The binder covers a largely acidic face of the glycine cleavage system H protein, where several strands and their loops meet a short helical stretch, with a few hydrophobic side chains exposed among the carboxylates. It is a 77-residue minibinder that lays its first and third helices across this surface.

Target sequence: MVEIPEVLKYTKEHEWARVEDDIVIIGITDYAQDALGEIVYIELPSEGDEVTKGETFGAVESTKSVSDLYAPISGEVAEVNEALLDSPEAINEDPYGEGWMVKVKPYDPSELEDLMDSDEYTEFIEKQSEK

Starting binder: SREGLSREQLLVLVRELPRMLEEEFRRVPSRRRLEEAFERFLARLRQNPDFTPEEEELFSRIFPRIVRKLERRAAKQ

Structure prediction before any mutation:
């Protein structure tokens, strides 16, 4: 069974967003890491970079496949999880904890309103799996 | 065909490539020199009988991402 924490928001590209005060923490879901397999490489932006909702901000690669990372929200990158450069398996092992990727200071928090909650995301991946 | 590198071997190499290219770029910021360094990296890996075409394709996908990041970083200075 894939883990889908109730407190998070989700995108159709399988990113999660955790809202903490004035920052948004971003990673990929348990579903996504399982589908990718063993992740060996990650490309992330730098602190101070801008990201734009719906556009790529990085990429993850396994020996099997590559997936672009899409920003759930527009803003400035406040922090990057540098540990992932040395230990990308944290994404497979703890996607919602140590597998976090970037922290973004949003330009407009209202962009979060059209993201899926956990129930919607569960329905989304169940419907996708049935096809 | 080959059996492939172990996960441990692969992760070591995936970490080493960006560090090697960054060091090379810091000395001389030249795409041509980065390409030459990458070819030497691949040539060494090809000597390993476990190294597979799929793994070479992985590094070939990673290399331009590293170059783009280094060039983008230099343009901000």
């Amino acid at each position: 069974m894939v883990e889908i924490p109730e407190v998070l928001k989700y995108t159709k590209e399988h990113e999660w967003a955790r809202v903490e005060d004035d920052i948004v923490i971003i990673g990929i879901t348990d579903y996504a890491q399982d589908a990718l397999g063993e992740i060996v490489y990650i490309e992330l932006p730098s602190e101070g970079d801008e990201v734009t909702k719906g556009e790529t901000f990085g990429a993850v690669e396994s020996t099997k496949s590559v997936s672009d990372l899409y920003a759930p929200i527009s803003g400035e990158v406040a922090e990057v999880n540098e540990a992932l450069l040395d230990s990308p398996e944290a994404i497979n092992e703890d996607p919602y904890g140590e597998g976090w990727m970037v922290k973004v200071k949003p330009y407009d928090p209202s962009e979060l309103e059209d993201l899926m909650d956990s129930d919607e995301y569960t329905e989304f991946i169940e419907k996708q799996s049935e096809k | 065909s080959r059996e492939g590198l172990s996960r441990e071997q692969l992760l070591v190499l995936v970490r080493e490539l960006p560090r090697m290219l960054e060091e090379e770029f810091r000395r001389v910021p030249s795409r041509r020199r980065l390409e030459e360094a990458f070819e030497r990296f691949l040539a060494r890996l090809r000597q390993n009988p476990d190294f597979t075409p799929e793994e070479e394709e992985l590094f070939s996908r990673i290399f331009p991402r590293i170059v783009r990041k280094l060039e983008r970083r230099a343009a901000k200075q």

All structures here are computed, and each change in binding reflects how a prediction rates that mutant's interface, with nothing measured.

## Mutant 1: L10R

Predicted affinity for the target decreases after L10R, with the starting design as reference. The binder's Leu10, in helix 1, only grazes the target's Val40 and Thr63. The arginine mutant has no reliable pose, so its contacts are unknown, but a long, charged side chain may fit poorly beside the nonpolar valine.

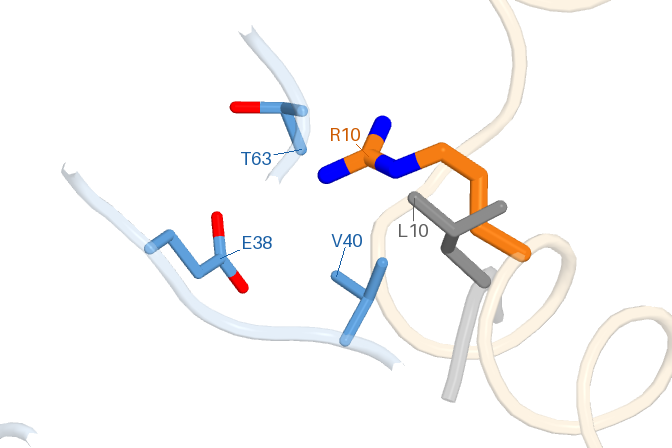
L10R near the target's Glu38, Val40 and Thr63, with the old side chain in gray, the new one in orange and target residues in blue. Here and below, any dashes link polar atoms that lie close in one sampled model; the text counts only contacts that most of the models share.

## Mutant 2: L58H

L58H probably impairs binding, going by the prediction. The binder's Leu58, in helix 3, rests against the target's Val40, and with histidine there the complex cannot be modelled with confidence. A polar ring is likely a poor replacement for leucine in this hydrophobic contact.

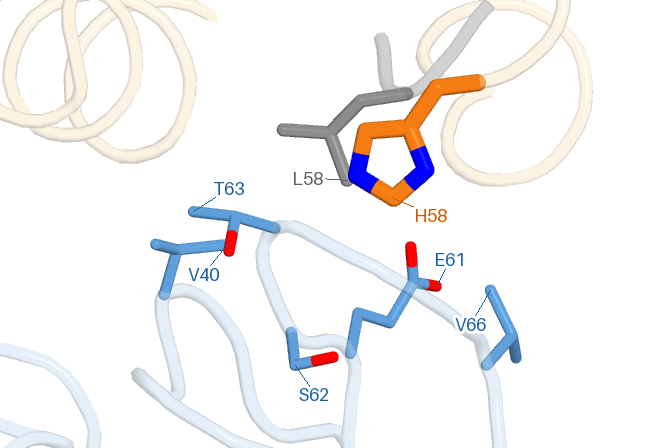
L58H with the target's Val40, Glu61, Ser62, Thr63 and Val66.

## Mutant 3: R7Y

According to the prediction, R7Y makes the binder better at holding the target. In helix 1, Arg7 lies against the target's Glu38, forms a salt bridge with it and hydrogen-bonds to the Ile39 backbone. Tyrosine gives up the salt bridge but keeps the hydrogen bond, and it spreads over Glu38, Ile39, Val40 and Glu89. The broader packing appears to be worth more than the charge pair.

Elsewhere, binder residues Val14, Ile62 and Arg65 gain contact with the target's Val40, Glu61 and Tyr41 respectively, while Arg65 loses its salt bridge to the target's Asp68. This becomes the best design so far.

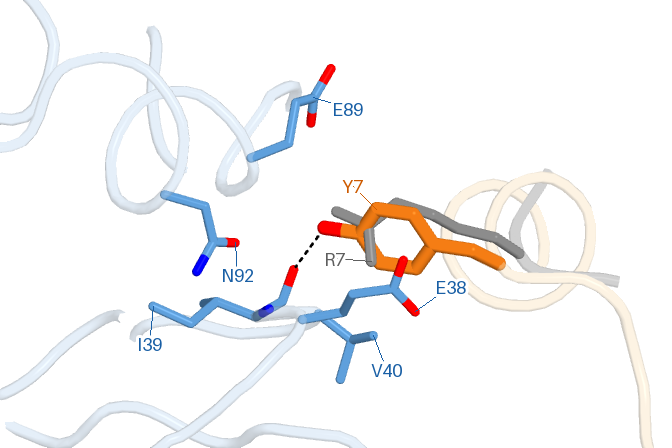
R7Y with the target's Glu38, Ile39, Val40, Glu89 and Asn92.

## Mutant 4: E22R

What E22R does, basically, is sharply reduce predicted binding relative to the best design so far. The binder's Glu22, in helix 1, has no stable contact with the target, and the mutant has no dependable pose. The contacts do not explain the loss, though the charge reversal might disturb the binder's own fold.

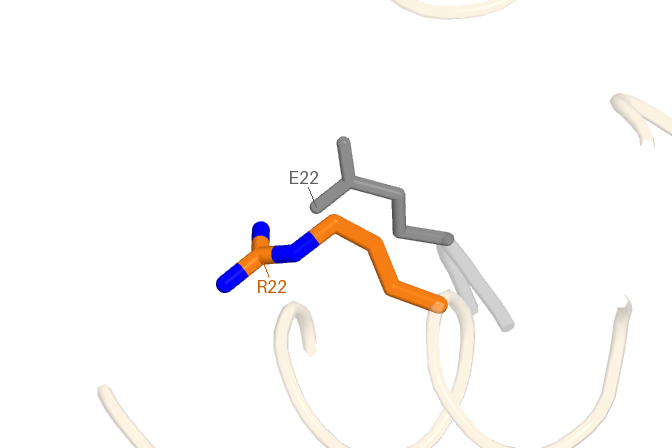
E22R laid onto the earlier design's pose, with no target residue near enough to draw.

## Mutant 5: I62L

Computed affinity falls after I62L. The binder's Ile62, in helix 3, sits against the target's Tyr41 and Glu61, whereas the leucine version cannot be placed with confidence. The two side chains are equal in size and both hydrophobic, which suggests that this site is sensitive to where the chain branches.

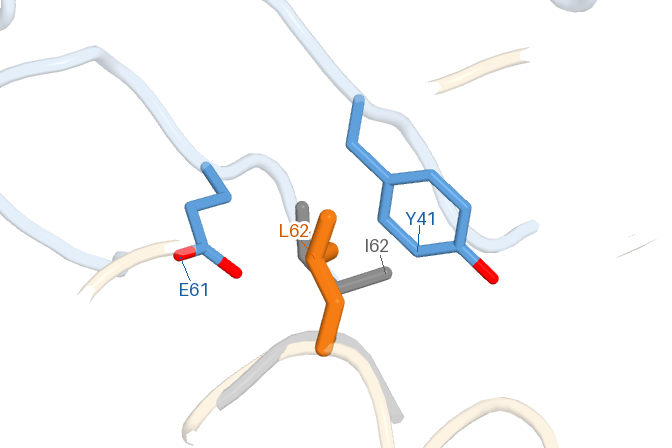
I62L with the target's Tyr41 and Glu61.

## Mutant 6: P29R

In the model, P29R probably makes no difference to binding. Neither proline nor arginine at this binder loop position makes lasting contact with the target. The binder's Arg61 loses a hydrogen bond to the backbone of the target's Ser62, at no evident cost. The substitution is not kept.

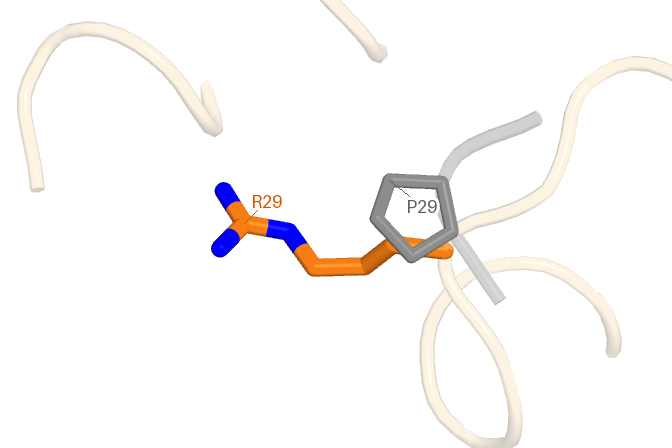
P29R, with no target residue close enough to show.

## Mutant 7: L11G

The prediction has L11G making the binder worse at holding the target. Leu11, in helix 1, fits against the target's Val40 and Pro88, and the glycine mutant has no trustworthy pose. Glycine removes the side chain that covers this nonpolar patch and may also loosen the helix.

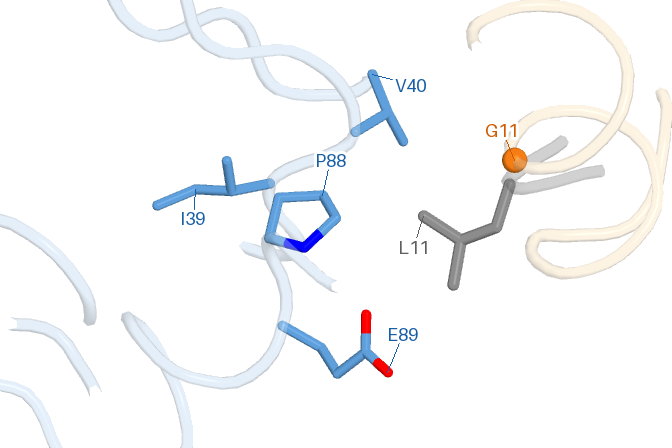
L11G with the target's Ile39, Val40, Pro88 and Glu89.

## Mutant 8: R65N

The effect of R65N is a large drop in predicted binding. From helix 3, the binder's Arg65 lies against the target's Tyr41 and forms salt bridges with both Glu43 and Glu61. With asparagine, the binder's placement becomes uncertain. A short, neutral side chain presumably can neither span the two carboxylates nor offset their charge.

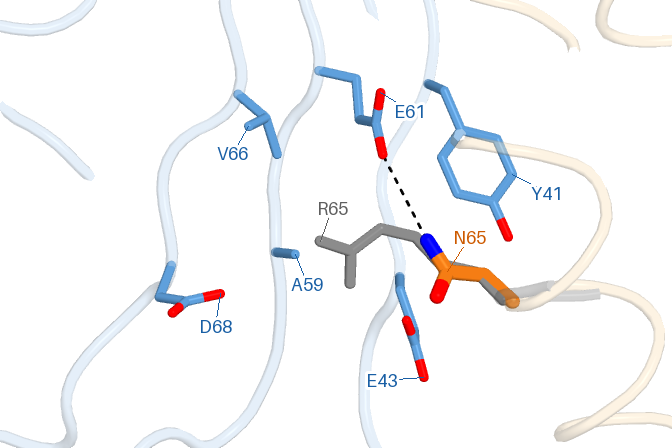
R65N with the target's Tyr41, Glu43, Ala59, Glu61, Val66 and Asp68.

## Mutant 9: L11A/E36R

Modelled affinity decreases steeply after L11A/E36R, and no reliable pose emerges. Alanine is probably too small to reproduce the contact of the binder's Leu11 with the target's Val40 and Pro88, in line with the glycine result. The binder's Glu36, in helix 2, has no regular target contact, but its charge reversal could still contribute, and the two effects cannot be separated.

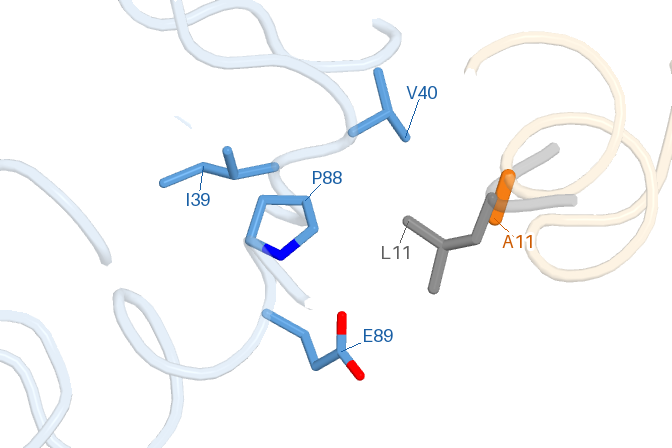
L11A with the target's Ile39, Val40, Pro88 and Glu89.

## Mutant 10: Y7K/K76H

Y7K/K76H is predicted to impair binding severely, and the mutant's contacts cannot be established. The pair removes the binder's Tyr7 ring from the target's Glu38, Ile39, Val40 and Glu89. It also replaces Lys76, at the end of helix 3, which forms a salt bridge with the target's Asp49. Lysine has no broad face for packing and histidine is mostly uncharged, so either substitution could be responsible.

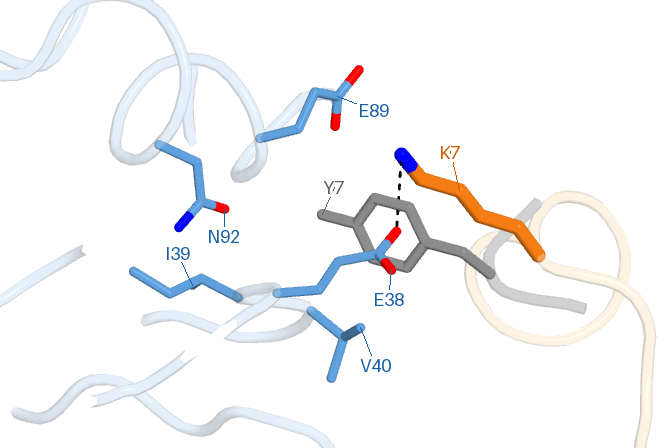
Y7K with the target's Glu38, Ile39, Val40, Glu89 and Asn92.

## Mutant 11: I62E

According to the prediction, I62E leaves the binder far worse at holding the target. No convincing pose is found once the binder's Ile62 is taken from its place against the target's Tyr41 and Glu61. Glutamate would put a negative charge beside that acidic residue as well as losing hydrophobic contact, which may be why it fares worse than leucine.

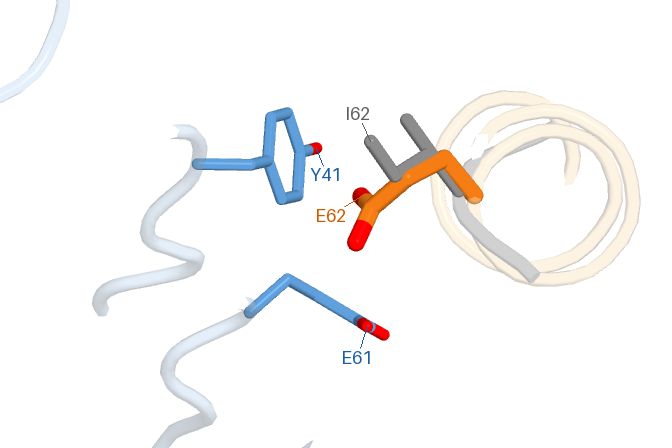
I62E laid onto the earlier design's pose, with the target's Tyr41 and Glu61.

## Mutant 12: E55Q/K69Q

What E55Q/K69Q does is boost predicted binding. Both positions are in helix 3, and in the best design so far neither holds a steady contact with the target. Gln55 still makes none, but Gln69 hydrogen-bonds to the target's Tyr41 and lies against Glu43. The binder's Arg65 also gains packing against the target's Glu61.

The new amide contacts are a plausible cause, although removing a negative charge at position 55 could also help near an acidic surface. Both substitutions are carried forward.

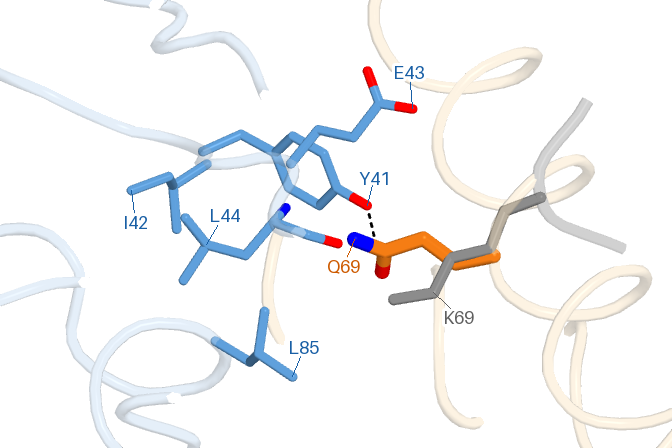
K69Q with the target's Tyr41, Ile42, Glu43, Leu44 and Leu85.

## Mutant 13: V12E/M20L

Relative to the best design so far, predicted affinity increases after V12E/M20L. Neither helix 1 position engages the target before or after, but the binder's Arg15 gains a salt bridge with the target's Glu89. Any benefit seems indirect, perhaps through the helix's stability or position, and cannot be assigned to one substitution. Both are kept.

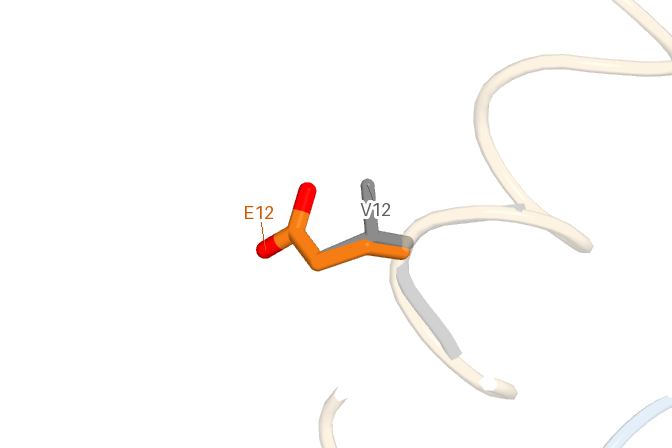
V12E, with no target residue within drawing range.

## Mutant 14: R61F/K76V

R61F/K76V probably impairs binding badly, and the model cannot settle on a pose. The binder's Arg61 rests on the target's Glu61 and pairs with its charge. The binder's Lys76 touches the target's Ser46, hydrogen-bonds to the Glu47 backbone and forms a salt bridge with Asp49. Nonpolar replacements cannot make these polar interactions, though the share due to each is unknown.

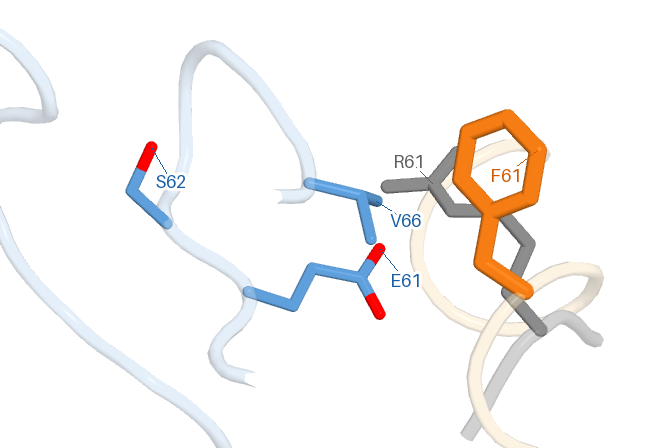
R61F with the target's Glu61, Ser62 and Val66.

## Mutant 15: P18Q

By the prediction, P18Q makes the binder much better at holding the target. Pro18, in helix 1, makes no consistent target contact, whereas glutamine reaches the target's Tyr41 and hydrogen-bonds to the Leu85 backbone. The binder's Gln69 also comes to rest on Leu85, while its Val14 loses contact with the target's Val40.

The longer side chain seems to fill unused space beside Tyr41, and removing a proline may make the helix more regular. This is the new best design so far.

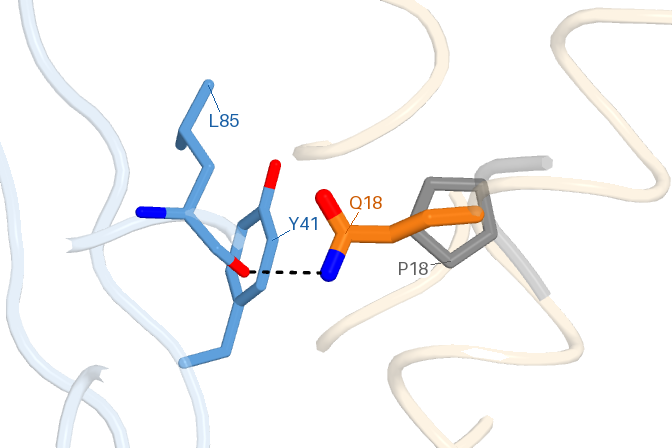
P18Q with the target's Tyr41 and Leu85.

## Mutant 16: R61N/R73Y

In essence, R61N/R73Y reduces predicted binding. At binder position 61, asparagine offers the target's Glu61 only a hydrogen bond, where arginine gave packing and a salt bridge. Contact with that glutamate is also gained by the binder's Leu58 and reduced at its Arg65, which stops packing against it.

Further along helix 3, Arg73 only brushes the target's Glu82 and Leu85, and tyrosine holds no contact there. The lost salt bridge is the likelier cause, but it is not tested alone.

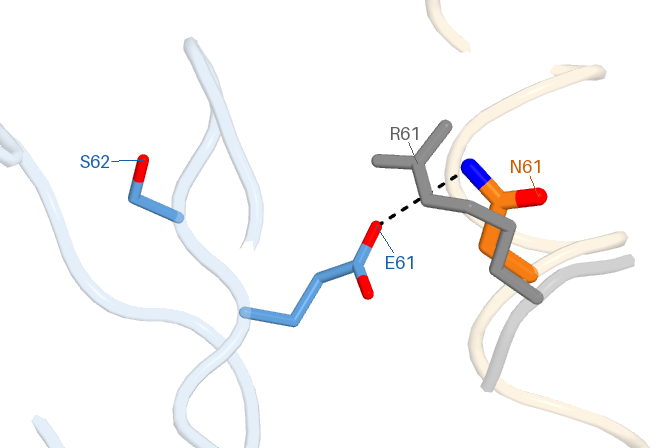
R61N with the target's Glu61 and Ser62.

## Mutant 17: R61N/R72M

Computed affinity decreases after R61N/R72M. The binder's Asn61 again trades a salt bridge for a hydrogen bond to the target's Glu61, with the same shifts at binder residues Leu58 and Arg65. In helix 3, Arg72 pairs with the target's Glu43, while methionine merely skims Pro45, Ser46 and Asp49.

The binder's Lys76 regains a salt bridge with Asp49, apparently too little to compensate. Two losses sharing R61N point toward that substitution, though Arg72 may matter too.

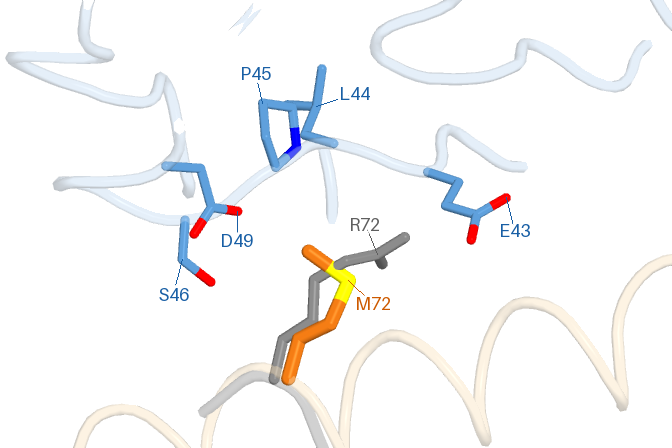
R72M with the target's Glu43, Leu44, Pro45, Ser46 and Asp49.

## Mutant 18: Q18M/Q69R

Q18M/Q69R is expected to make little or no difference to binding. The binder's Met18 keeps the contact with the target's Tyr41 but loses the hydrogen bond to the Leu85 backbone. Its Arg69 stays against Leu85 but lacks the bond that Gln69 by now makes to the target's Leu44 backbone. The binder's Lys76 picks up the Asp49 salt bridge.

Packing may therefore matter more than hydrogen bonding at these two positions, although gains and losses could be cancelling. The pair is not kept.

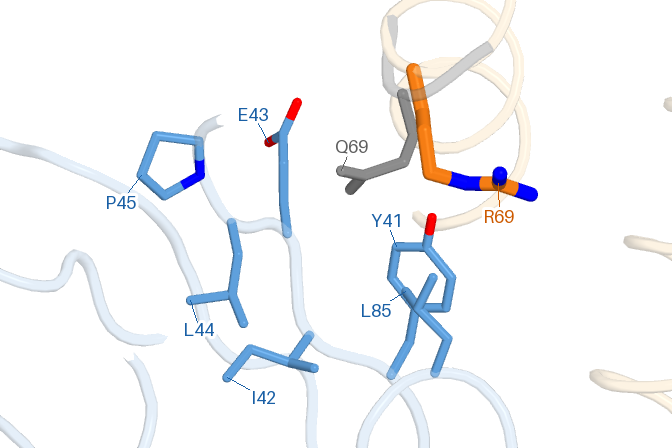
Q69R with the target's Tyr41, Ile42, Glu43, Leu44, Pro45 and Leu85.

## What the target favors

The best design overall is mutant 15, which carries R7Y/V12E/P18Q/M20L/E55Q/K69Q. It is predicted to bind far better than the starting design, with a confidently modelled interface.

Final binder: SREGLSYEQLLELVRELQRLLEEEFRRVPSRRRLEEAFERFLARLRQNPDFTPEQEELFSRIFPRIVRQLERRAAKQ

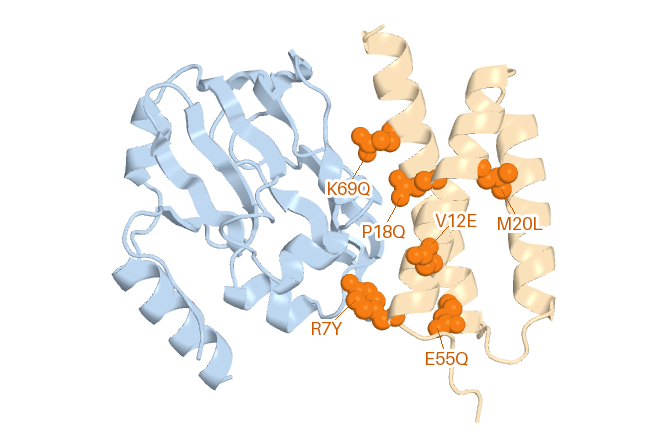
The whole final complex, with the target in pale blue, the binder in pale orange and side chains that differ from the start as orange spheres.

The predictions favor close packing around the target's Val40, Tyr41 and Pro88. On the binder, that means tyrosine at 7, leucine at 11 and 58, and isoleucine specifically at 62, with Val14 and Ile66 also lying against Tyr41. Position 18 does much better with glutamine than proline, and methionine there, with arginine replacing glutamine at 69, does about as well.

They also favor long, positive side chains from helix 3 facing the target's Glu43 and Glu61. The evidence is clearest for the binder's Arg65. Support for its Arg61, Arg72 and Lys76 comes only from double mutants, and Arg68, which also pairs with Glu43, is untested.

The changes to avoid, by these predictions, are shrinking binder residue 11, putting polar or charged groups at 10, 58 or 62, and shortening the arginines that reach the target's carboxylates. Extra positive charge is no general remedy despite the acidic surface, since arginine is computed to weaken binding at both 10 and 22.